# Side-chain choices in a minibinder for FliS

A tyrosine on a loop stands out in the mostly helical binding site of our target, the flagellar secretion chaperone FliS from Bacillota.

Target sequence: MNNPYNTYKQQSVMTMTAAEMLLMLYDGLLKELNLGLAAFETKDYGEINRAFQKSQKIINYLSSSLDFKYEIAKNLEALYDYFNHTLVEANVKKDPAHVSDVIGMVTEIRDAYAQAAKTVKIEEAAR

Starting minibinder, with 63 residues and three helices: MTEEELADLVDRLSNEGDPDAAKEYVSALRDALQGKDPEFGKQVVAAFAAEIERIFREFFLDQ

In silico complex, binder last:
């Protein structure tokens, strides 16, 4: 029974697919967005600033991961820039009005991507 | 969705910061990824993942 890859399968980030990695970044983004939104209700301005700065860092990582060989990467970059701008405005104006919209949009993309990535993986395996 | 329709949404998003354009674009992405536009959906999936392993390491292993 020789399985030199058992170690890689059991535990680590090294066994995750690219799709799983992207989904974890999206989940991390949603966590920080929700923490920042909730902090408006408690008027915890330090937490708002921290959570949205972390959210923007994650969004910047997502933007950095794009493959600009594909025309749609510019479009996704524009959407990520819109998210970043919305978070800056919410923090500056102390106005959470559009943060829930960003959360909703990120959730829709995340869920749709998760389903699509599953379909692509099945097609590749069937080759 | 046509390339012209998509370009119009992106222009409104980039130039005006239009929340309705953002919602329309996300809805188009969702529909494409769910199989209503399989050609576009495959491009979206491919565009997301190119550098993700390196970036994921930086975010999660540098924490």
């Amino acid at each position: 029974m020789n399985n030199p890859y058992n170690t890689y399968k059991q535990q680590s980030v090294m066994t995750m697919t690219a799709a799983e990695m992207l989904l974890m970044l999206y989940d991390g983004l949603l966590k920080e967005l929700n923490l920042g939104l909730a902090a408006f209700e408690t008027k915890d301005y330090g937490e708002i600033n921290r959570a949205f700065q972390k959210s923007q860092k994650i969004i910047n990582y997502l933007s950095s991961s794009l493959d600009f060989k594909y025309e749609i990467a510019k479009n996704l970059e524009a959407l990520y820039d819109y998210f970043n701008h919305t978070l800056v405005e919410a923090n500056v104006k102390k106005d959470p009005a559009h943060v829930s919209d960003v959360i909703g949009m990120v959730t829709e993309i995340r869920d749709a991507y998760a389903q699509a990535a599953k379909t692509v993986k099945i097609e590749e395996a069937a080759r | 969705m046509t390339e012209e329709e998509l370009a119009d949404l992106v222009d409104r998003l980039s130039n005006e910061g239009d929340p309705d354009a953002a919602k329309e674009y996300v809805s188009a992405l969702r529909d494409a990824l769910q199989g209503k536009d399989p050609e576009f959906g495959k491009q979206v999936v491919a565009a997301f993942a190119a550098e993700i392993e390196r970036i994921f390491r930086e975010f999660f292993l540098d924490q």

That tyrosine is FliS Tyr70. All structures and outcomes here come from a predictive model, and none is measured. Each trial makes substitutions in the binder, starting from the best design so far, and is judged against that design.

## Trial 1

What happens on changing alanine 22 to phenylalanine and leucine 33 to glutamine? In the binder's second helix, Ala22 touches FliS Tyr82 and Met105, while Leu33 meets FliS Ala112 and Ala116.

Result: The pair is predicted to destabilize the complex greatly. No reliable pose emerges, so crowding by the ring and loss of leucine's nonpolar contact are only possibilities.

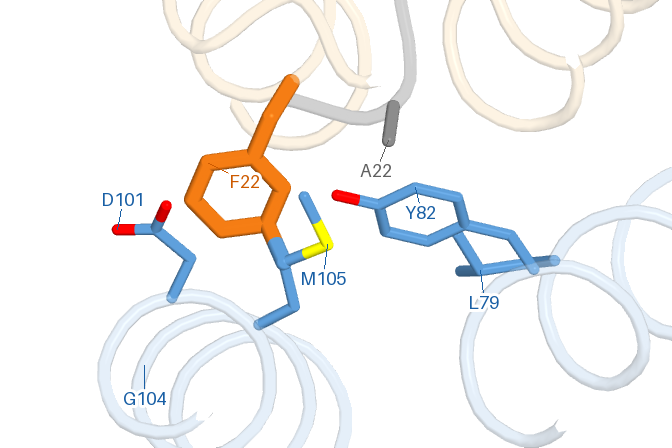
Alanine 22 (gray) to phenylalanine (orange), with FliS residues including Tyr82 and Met105 in blue. These views use one predicted model apiece and draw its polar contacts as dashes; a bond that most other predictions lack is treated as absent in the text.

## Trial 2

How does the binder take tyrosine 25 to lysine with alanine 49 to tryptophan? Tyr25, in helix 2, rests on FliS Asn75 and Leu79; Ala49, in helix 3, grazes FliS Ala18 and Ser65.

Result: The variant is far inferior by the score and cannot be placed with confidence. A charge beside leucine or an oversized ring could be responsible.

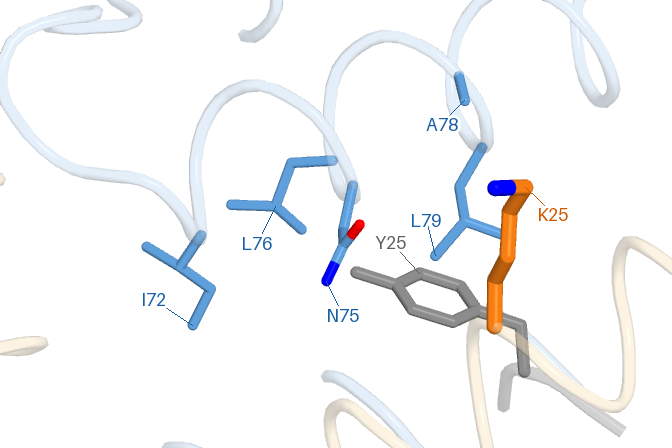
Tyrosine 25 to lysine, near FliS Asn75 and Leu79.

## Trial 3

What does leucine 13 to phenylalanine do alone? This helix 1 leucine lies against FliS Ala78, Leu79 and Tyr82.

Result: It is predicted to stabilize the complex greatly and is carried forward. Phe13 keeps the same partners, suggesting that a broad aromatic ring covers this patch more fully. Binder Tyr25 also gains a hydrogen bond to FliS Asn75 while leaving Leu79.

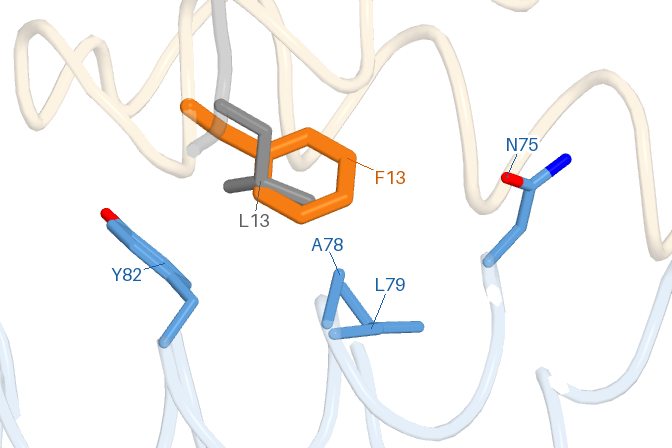
Leucine 13 to phenylalanine, beside FliS Ala78, Leu79 and Tyr82.

## Trial 4

What follows from alanine 22 to methionine and phenylalanine 48 to methionine? Ala22 meets FliS Tyr82 and Met105. Phe48, in helix 3, contacts FliS Leu22, Ile109 and Tyr113, and its backbone hydrogen-bonds to Ser65.

Result: By the score, this is far inferior. Met48 reaches FliS Tyr26 but loses Ile109 and the Ser65 bond. Met22 touches FliS Leu79 as binder Phe13 loses it, so the longer side chain may displace that ring.

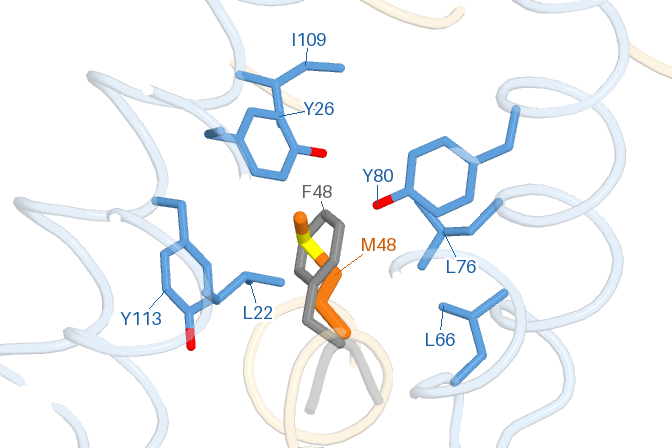
Phenylalanine 48 to methionine, among FliS Leu22, Tyr26, Ile109 and Tyr113.

## Trial 5

How do alanine 47 to histidine and isoleucine 52 to alanine fare in helix 3? Ala47 touches FliS Tyr70 and shares a backbone hydrogen bond with Asp67. Ile52 contacts FliS Ala18, Met21, Leu22, Leu25 and Ser65.

Result: The design is superior by the score, and both substitutions stay. The binder shifts, with His47 reaching FliS Leu66, Asp67, Tyr70, Ile72, Ala73 and Leu76, and Ala52 keeping FliS Ala18 and Leu22. Redistributing bulk may seat the helix better, though neither change is isolated.

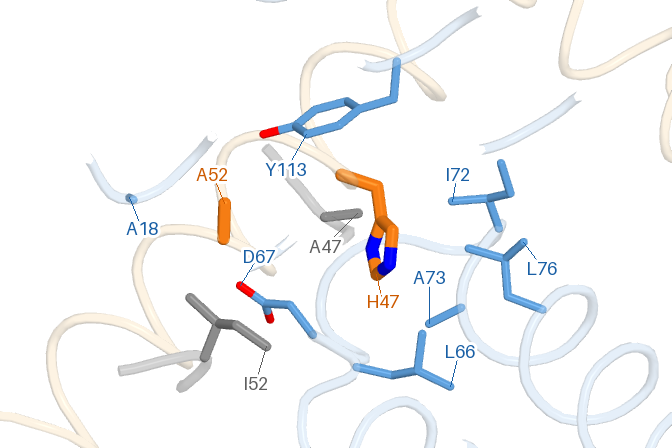
Alanine 47 to histidine and isoleucine 52 to alanine, with FliS Ala18, Leu66, Ile72 and Leu76.

## Trial 6

What about valine 10 to serine with isoleucine 55 to valine? Val10, in helix 1, touches FliS Asn75; Ile55, in helix 3, meets FliS Met21, Leu25, Tyr61 and Ser65.

Result: The pair is predicted to destabilize the complex. Ser10 adds a hydrogen bond to FliS Asn75, while Val55 loses FliS Ser65. The bond may not repay the reduction in nonpolar surface.

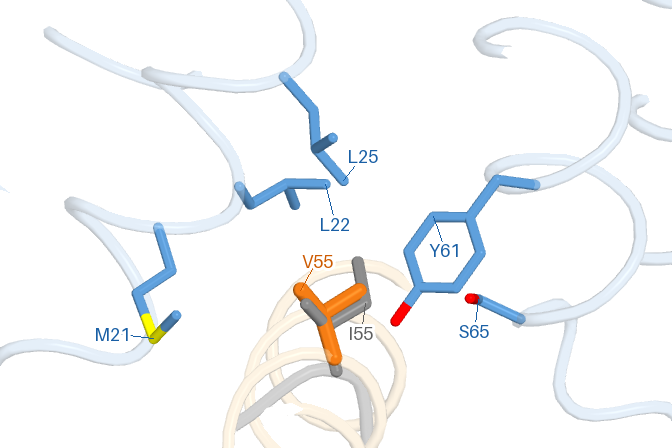
Isoleucine 55 to valine, near FliS Met21, Leu25, Tyr61 and Ser65.

## Trial 7

What is the effect of phenylalanine 59 to alanine? The ring sits near the end of helix 3, against FliS Met21.

Result: The score is essentially unchanged, and Phe59 stays. Alanine still reaches FliS Met21, suggesting that the ring adds little here.

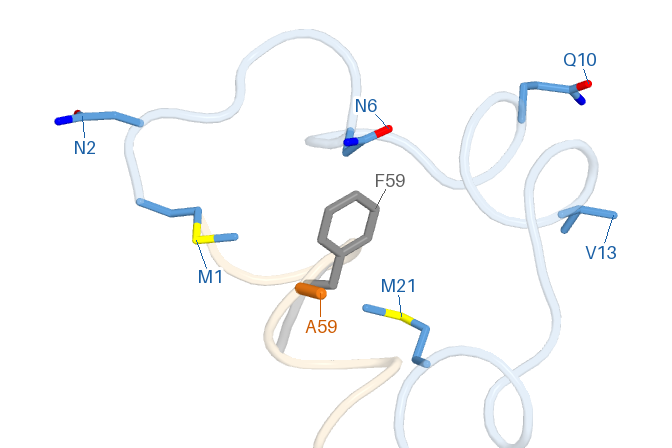
Phenylalanine 59 to alanine, with FliS Val13 and Met21.

## Trial 8

What comes of valine 10 to histidine and glutamine 43 to tryptophan? Val10 lies on FliS Asn75, and Gln43, in helix 3, only brushes FliS Glu71 and Ile72.

Result: A large destabilization is predicted. His10 moves to FliS Ala78, while Trp43 contacts FliS Ser65, Leu66 and Tyr70 and hydrogen-bonds to Asp67. The binder shifts, and its Val26 and Leu29 lose FliS Ile109, so the new loop contacts may come at the expense of helix 2.

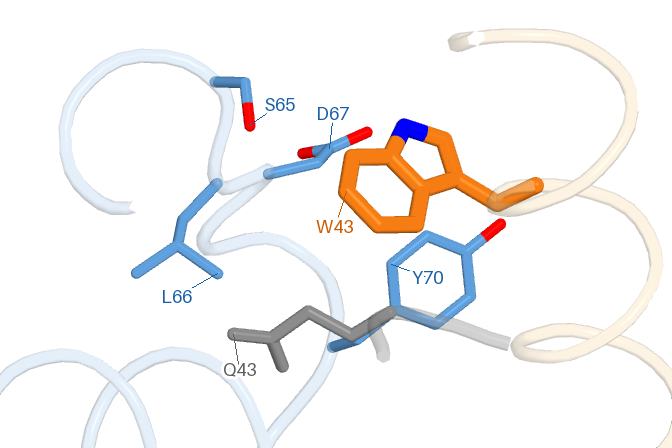
Glutamine 43 to tryptophan near FliS Asp67 and Tyr70, with the old binder overlaid on the new pose.

## Trial 9

How does helix 3 respond to valine 44 to methionine and glutamate 58 to phenylalanine? Val44 touches FliS Ile72, and Glu58 hydrogen-bonds to FliS Tyr61.

Result: This variant is far inferior by the score. Both positions keep their partners, but phenylalanine cannot make glutamate's hydrogen bond. That loss may contribute, as may binder Ile55 leaving FliS Met21.

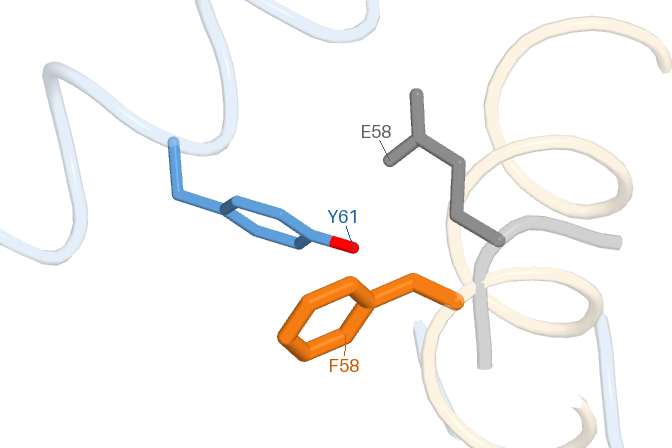
Glutamate 58 to phenylalanine, beside FliS Tyr61.

## Trial 10

What happens with glutamine 43 to methionine and glutamate 53 to valine? Both sit in helix 3, Gln43 skimming FliS Glu71 and Ile72, and Glu53 skimming FliS Ala18.

Result: Together they are predicted to destabilize the complex strongly. Met43 settles on FliS Ile72, Val53 remains peripheral, and binder Ile55 loses FliS Met21. These small changes do not explain so large an effect.

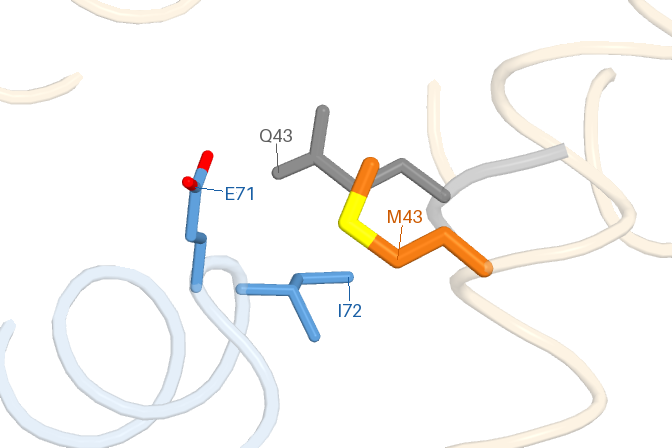
Glutamine 43 to methionine, near FliS Glu71 and Ile72.

## Trial 11

What do phenylalanine 13 to histidine and alanine 52 to leucine bring? Phe13 covers FliS Ala78, Leu79 and Tyr82, while Ala52 faces FliS Ala18 and Leu22.

Result: The design is far inferior by the score, with no dependable pose to inspect. Histidine may be too polar for its patch, leucine too large for its space, or both.

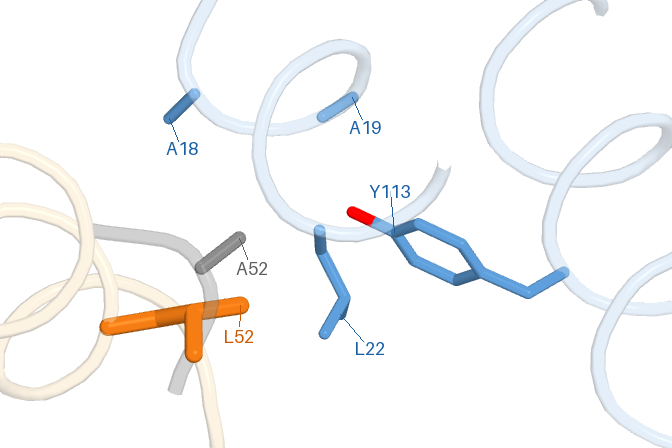
Alanine 52 to leucine near FliS Ala18 and Leu22, with the variant overlaid on the earlier design's pose.

## Trial 12

How do glutamate 51 to aspartate and glutamate 58 to proline compare? In helix 3, Glu51 rests on FliS Ser65, and Glu58 hydrogen-bonds to FliS Tyr61.

Result: The complex is predicted to be greatly destabilized. Asp51 touches FliS Leu66 instead, Pro58 has no lasting partner, and binder Arg54 loses its hydrogen bond to the FliS Leu66 backbone. Proline, lacking a backbone amide hydrogen, may also disturb the helix.

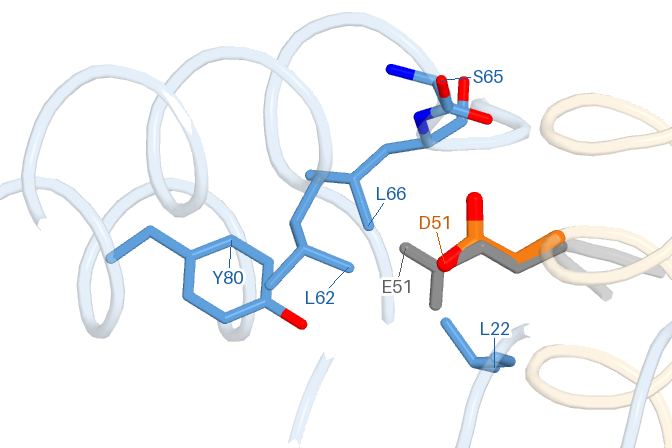
Glutamate 51 to aspartate, with FliS Ser65, Leu66 and Tyr80.

## Trial 13

What follows from phenylalanine 13 to glycine and serine 14 to histidine? Phe13 lies on FliS Ala78, Leu79 and Tyr82; its helix 1 neighbor Ser14 hardly reaches Ala78.

Result: By the score, the pair is far inferior. His14 contacts FliS Ala78 and hydrogen-bonds to Asp81, but Gly13 merely grazes FliS Tyr82. Uncovering the nonpolar patch probably outweighs the new bond, and glycine also tends to loosen helices.

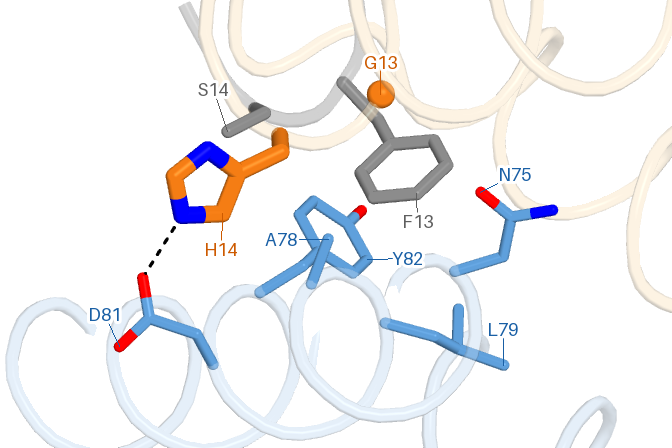
Phenylalanine 13 to glycine and serine 14 to histidine, near FliS Ala78, Asp81 and Tyr82.

## Trial 14

What about leucine 29 to tryptophan with glutamate 53 to methionine? Leu29, in helix 2, touches FliS Leu76 and Ile109, and Glu53 brushes FliS Ala18.

Result: Strong destabilization is predicted. Trp29 contacts FliS Ile72, Leu76, Ala112 and Tyr113, while Met53 finds no consistent partner. The ring may crowd out its neighbors, since binder Arg30 and Val44 lose FliS Ala112 and Ile72, respectively.

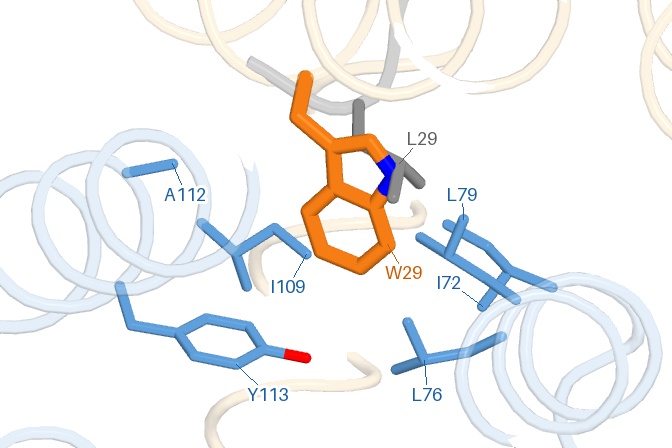
Leucine 29 to tryptophan, among FliS Ile72, Leu76, Ile109 and Tyr113.

## Trial 15

How does helix 2 take proline 19 to tyrosine and alanine 22 to tyrosine? Pro19 lightly touches FliS Tyr82 and His98, and Ala22 sits against FliS Tyr82 and Met105.

Result: The variant is far inferior by the score, and its placement is uncertain. As with phenylalanine and methionine, position 22 may lack room, although each enlargement comes with another substitution.

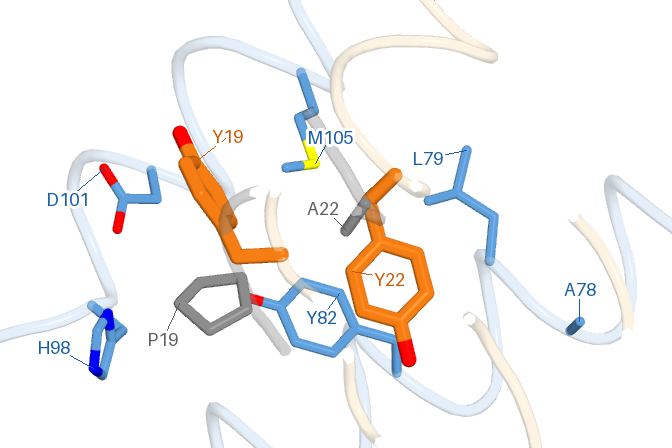
Alanine 22 to tyrosine and proline 19 to tyrosine, near FliS Tyr82, His98 and Met105.

## Trial 16

What comes of leucine 6 to alanine and histidine 47 to methionine? Leu6, in helix 1, has no persistent target contact. His47 meets FliS Leu66, Asp67, Tyr70, Ile72, Ala73 and Leu76.

Result: The pair is predicted to stabilize the complex and is carried forward. Ala6 grazes FliS Asn75, and Met47 concentrates on FliS Ile72, Ala73 and Leu76. Binder Glu51 gains a hydrogen bond to FliS Tyr80. Flexible, nonpolar methionine plausibly suits its hydrophobic neighbors, but Ala6 may share the credit.

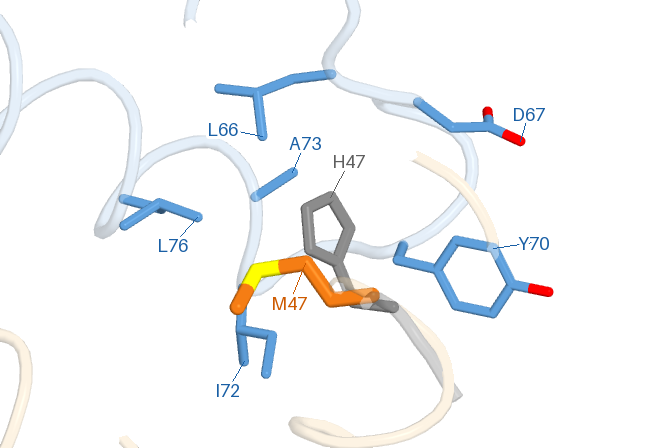
Histidine 47 to methionine, with FliS Tyr70, Ile72, Ala73 and Leu76.

## Trial 17

What does alanine 52 to tryptophan do alone? The alanine's methyl group touches FliS Ala18 and Leu22.

Result: It is predicted to destabilize the complex greatly. Trp52 adds contacts with FliS Ala19 and Tyr113, yet binder Glu51 loses its bond to FliS Tyr80. Bulk here probably keeps helix 3 from seating well, consistent with the isoleucine and leucine variants.

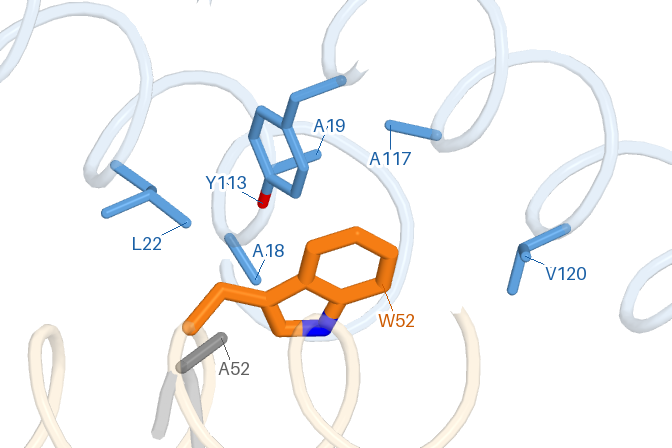
Alanine 52 to tryptophan, among FliS Ala18, Ala19, Leu22 and Tyr113.

## Trial 18

How do alanine 46 to serine and glutamate 51 to threonine fare? Ala46, in helix 3, lies on FliS Tyr70. Glu51 touches FliS Ser65 and Leu66 and hydrogen-bonds to Tyr80.

Result: The designs are about level by the score, and neither substitution is kept. Ser46 retains FliS Tyr70 and Thr51 retains only FliS Ser65, suggesting that the Tyr80 bond is dispensable.

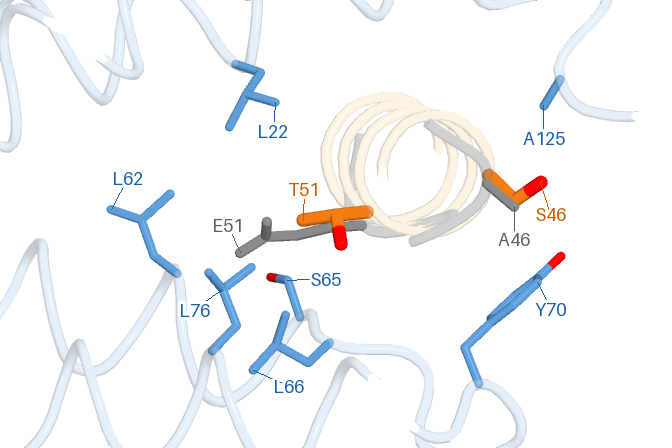
Glutamate 51 to threonine and alanine 46 to serine, near FliS Ser65, Leu66 and Tyr70.

## Which design ranks highest?

The best design combines leucine 6 to alanine, leucine 13 to phenylalanine, alanine 47 to methionine and isoleucine 52 to alanine. It is far superior to the start by the score, and its interface is confidently predicted.

Its sequence: MTEEEAADLVDRFSNEGDPDAAKEYVSALRDALQGKDPEFGKQVVAMFAAEAERIFREFFLDQ

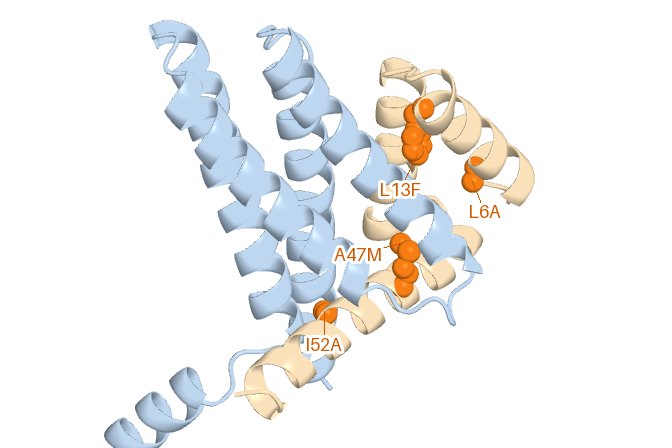
The whole final complex, with FliS pale blue, the binder pale orange and side chains that differ from the start as orange spheres.

## What does FliS want from a binder?

The predictions favor phenylalanine at binder position 13, against FliS Ala78, Leu79 and Tyr82, and a small residue at 52, facing FliS Ala18 and Leu22. Single substitutions support both preferences.

Paired substitutions give more tentative support to methionine at binder position 47, beside FliS Ile72 and Leu76, and to alanine at 22, against FliS Tyr82 and Met105. They also favor keeping binder Leu29, Leu33 and Phe48 on the nonpolar surface around FliS Ile109 and Tyr113, binder Val10 and Tyr25 on FliS Asn75, and a hydrogen-bond acceptor at 58 for FliS Tyr61. Binder positions 46, 51 and 59 appear more tolerant.

The predictions disfavor bulk at 52 and probably at 22, 29 and 43, along with a polar or missing side chain at 13 and proline at 58. Extra contacts alone do not ensure better predicted binding, especially when they displace existing nonpolar packing.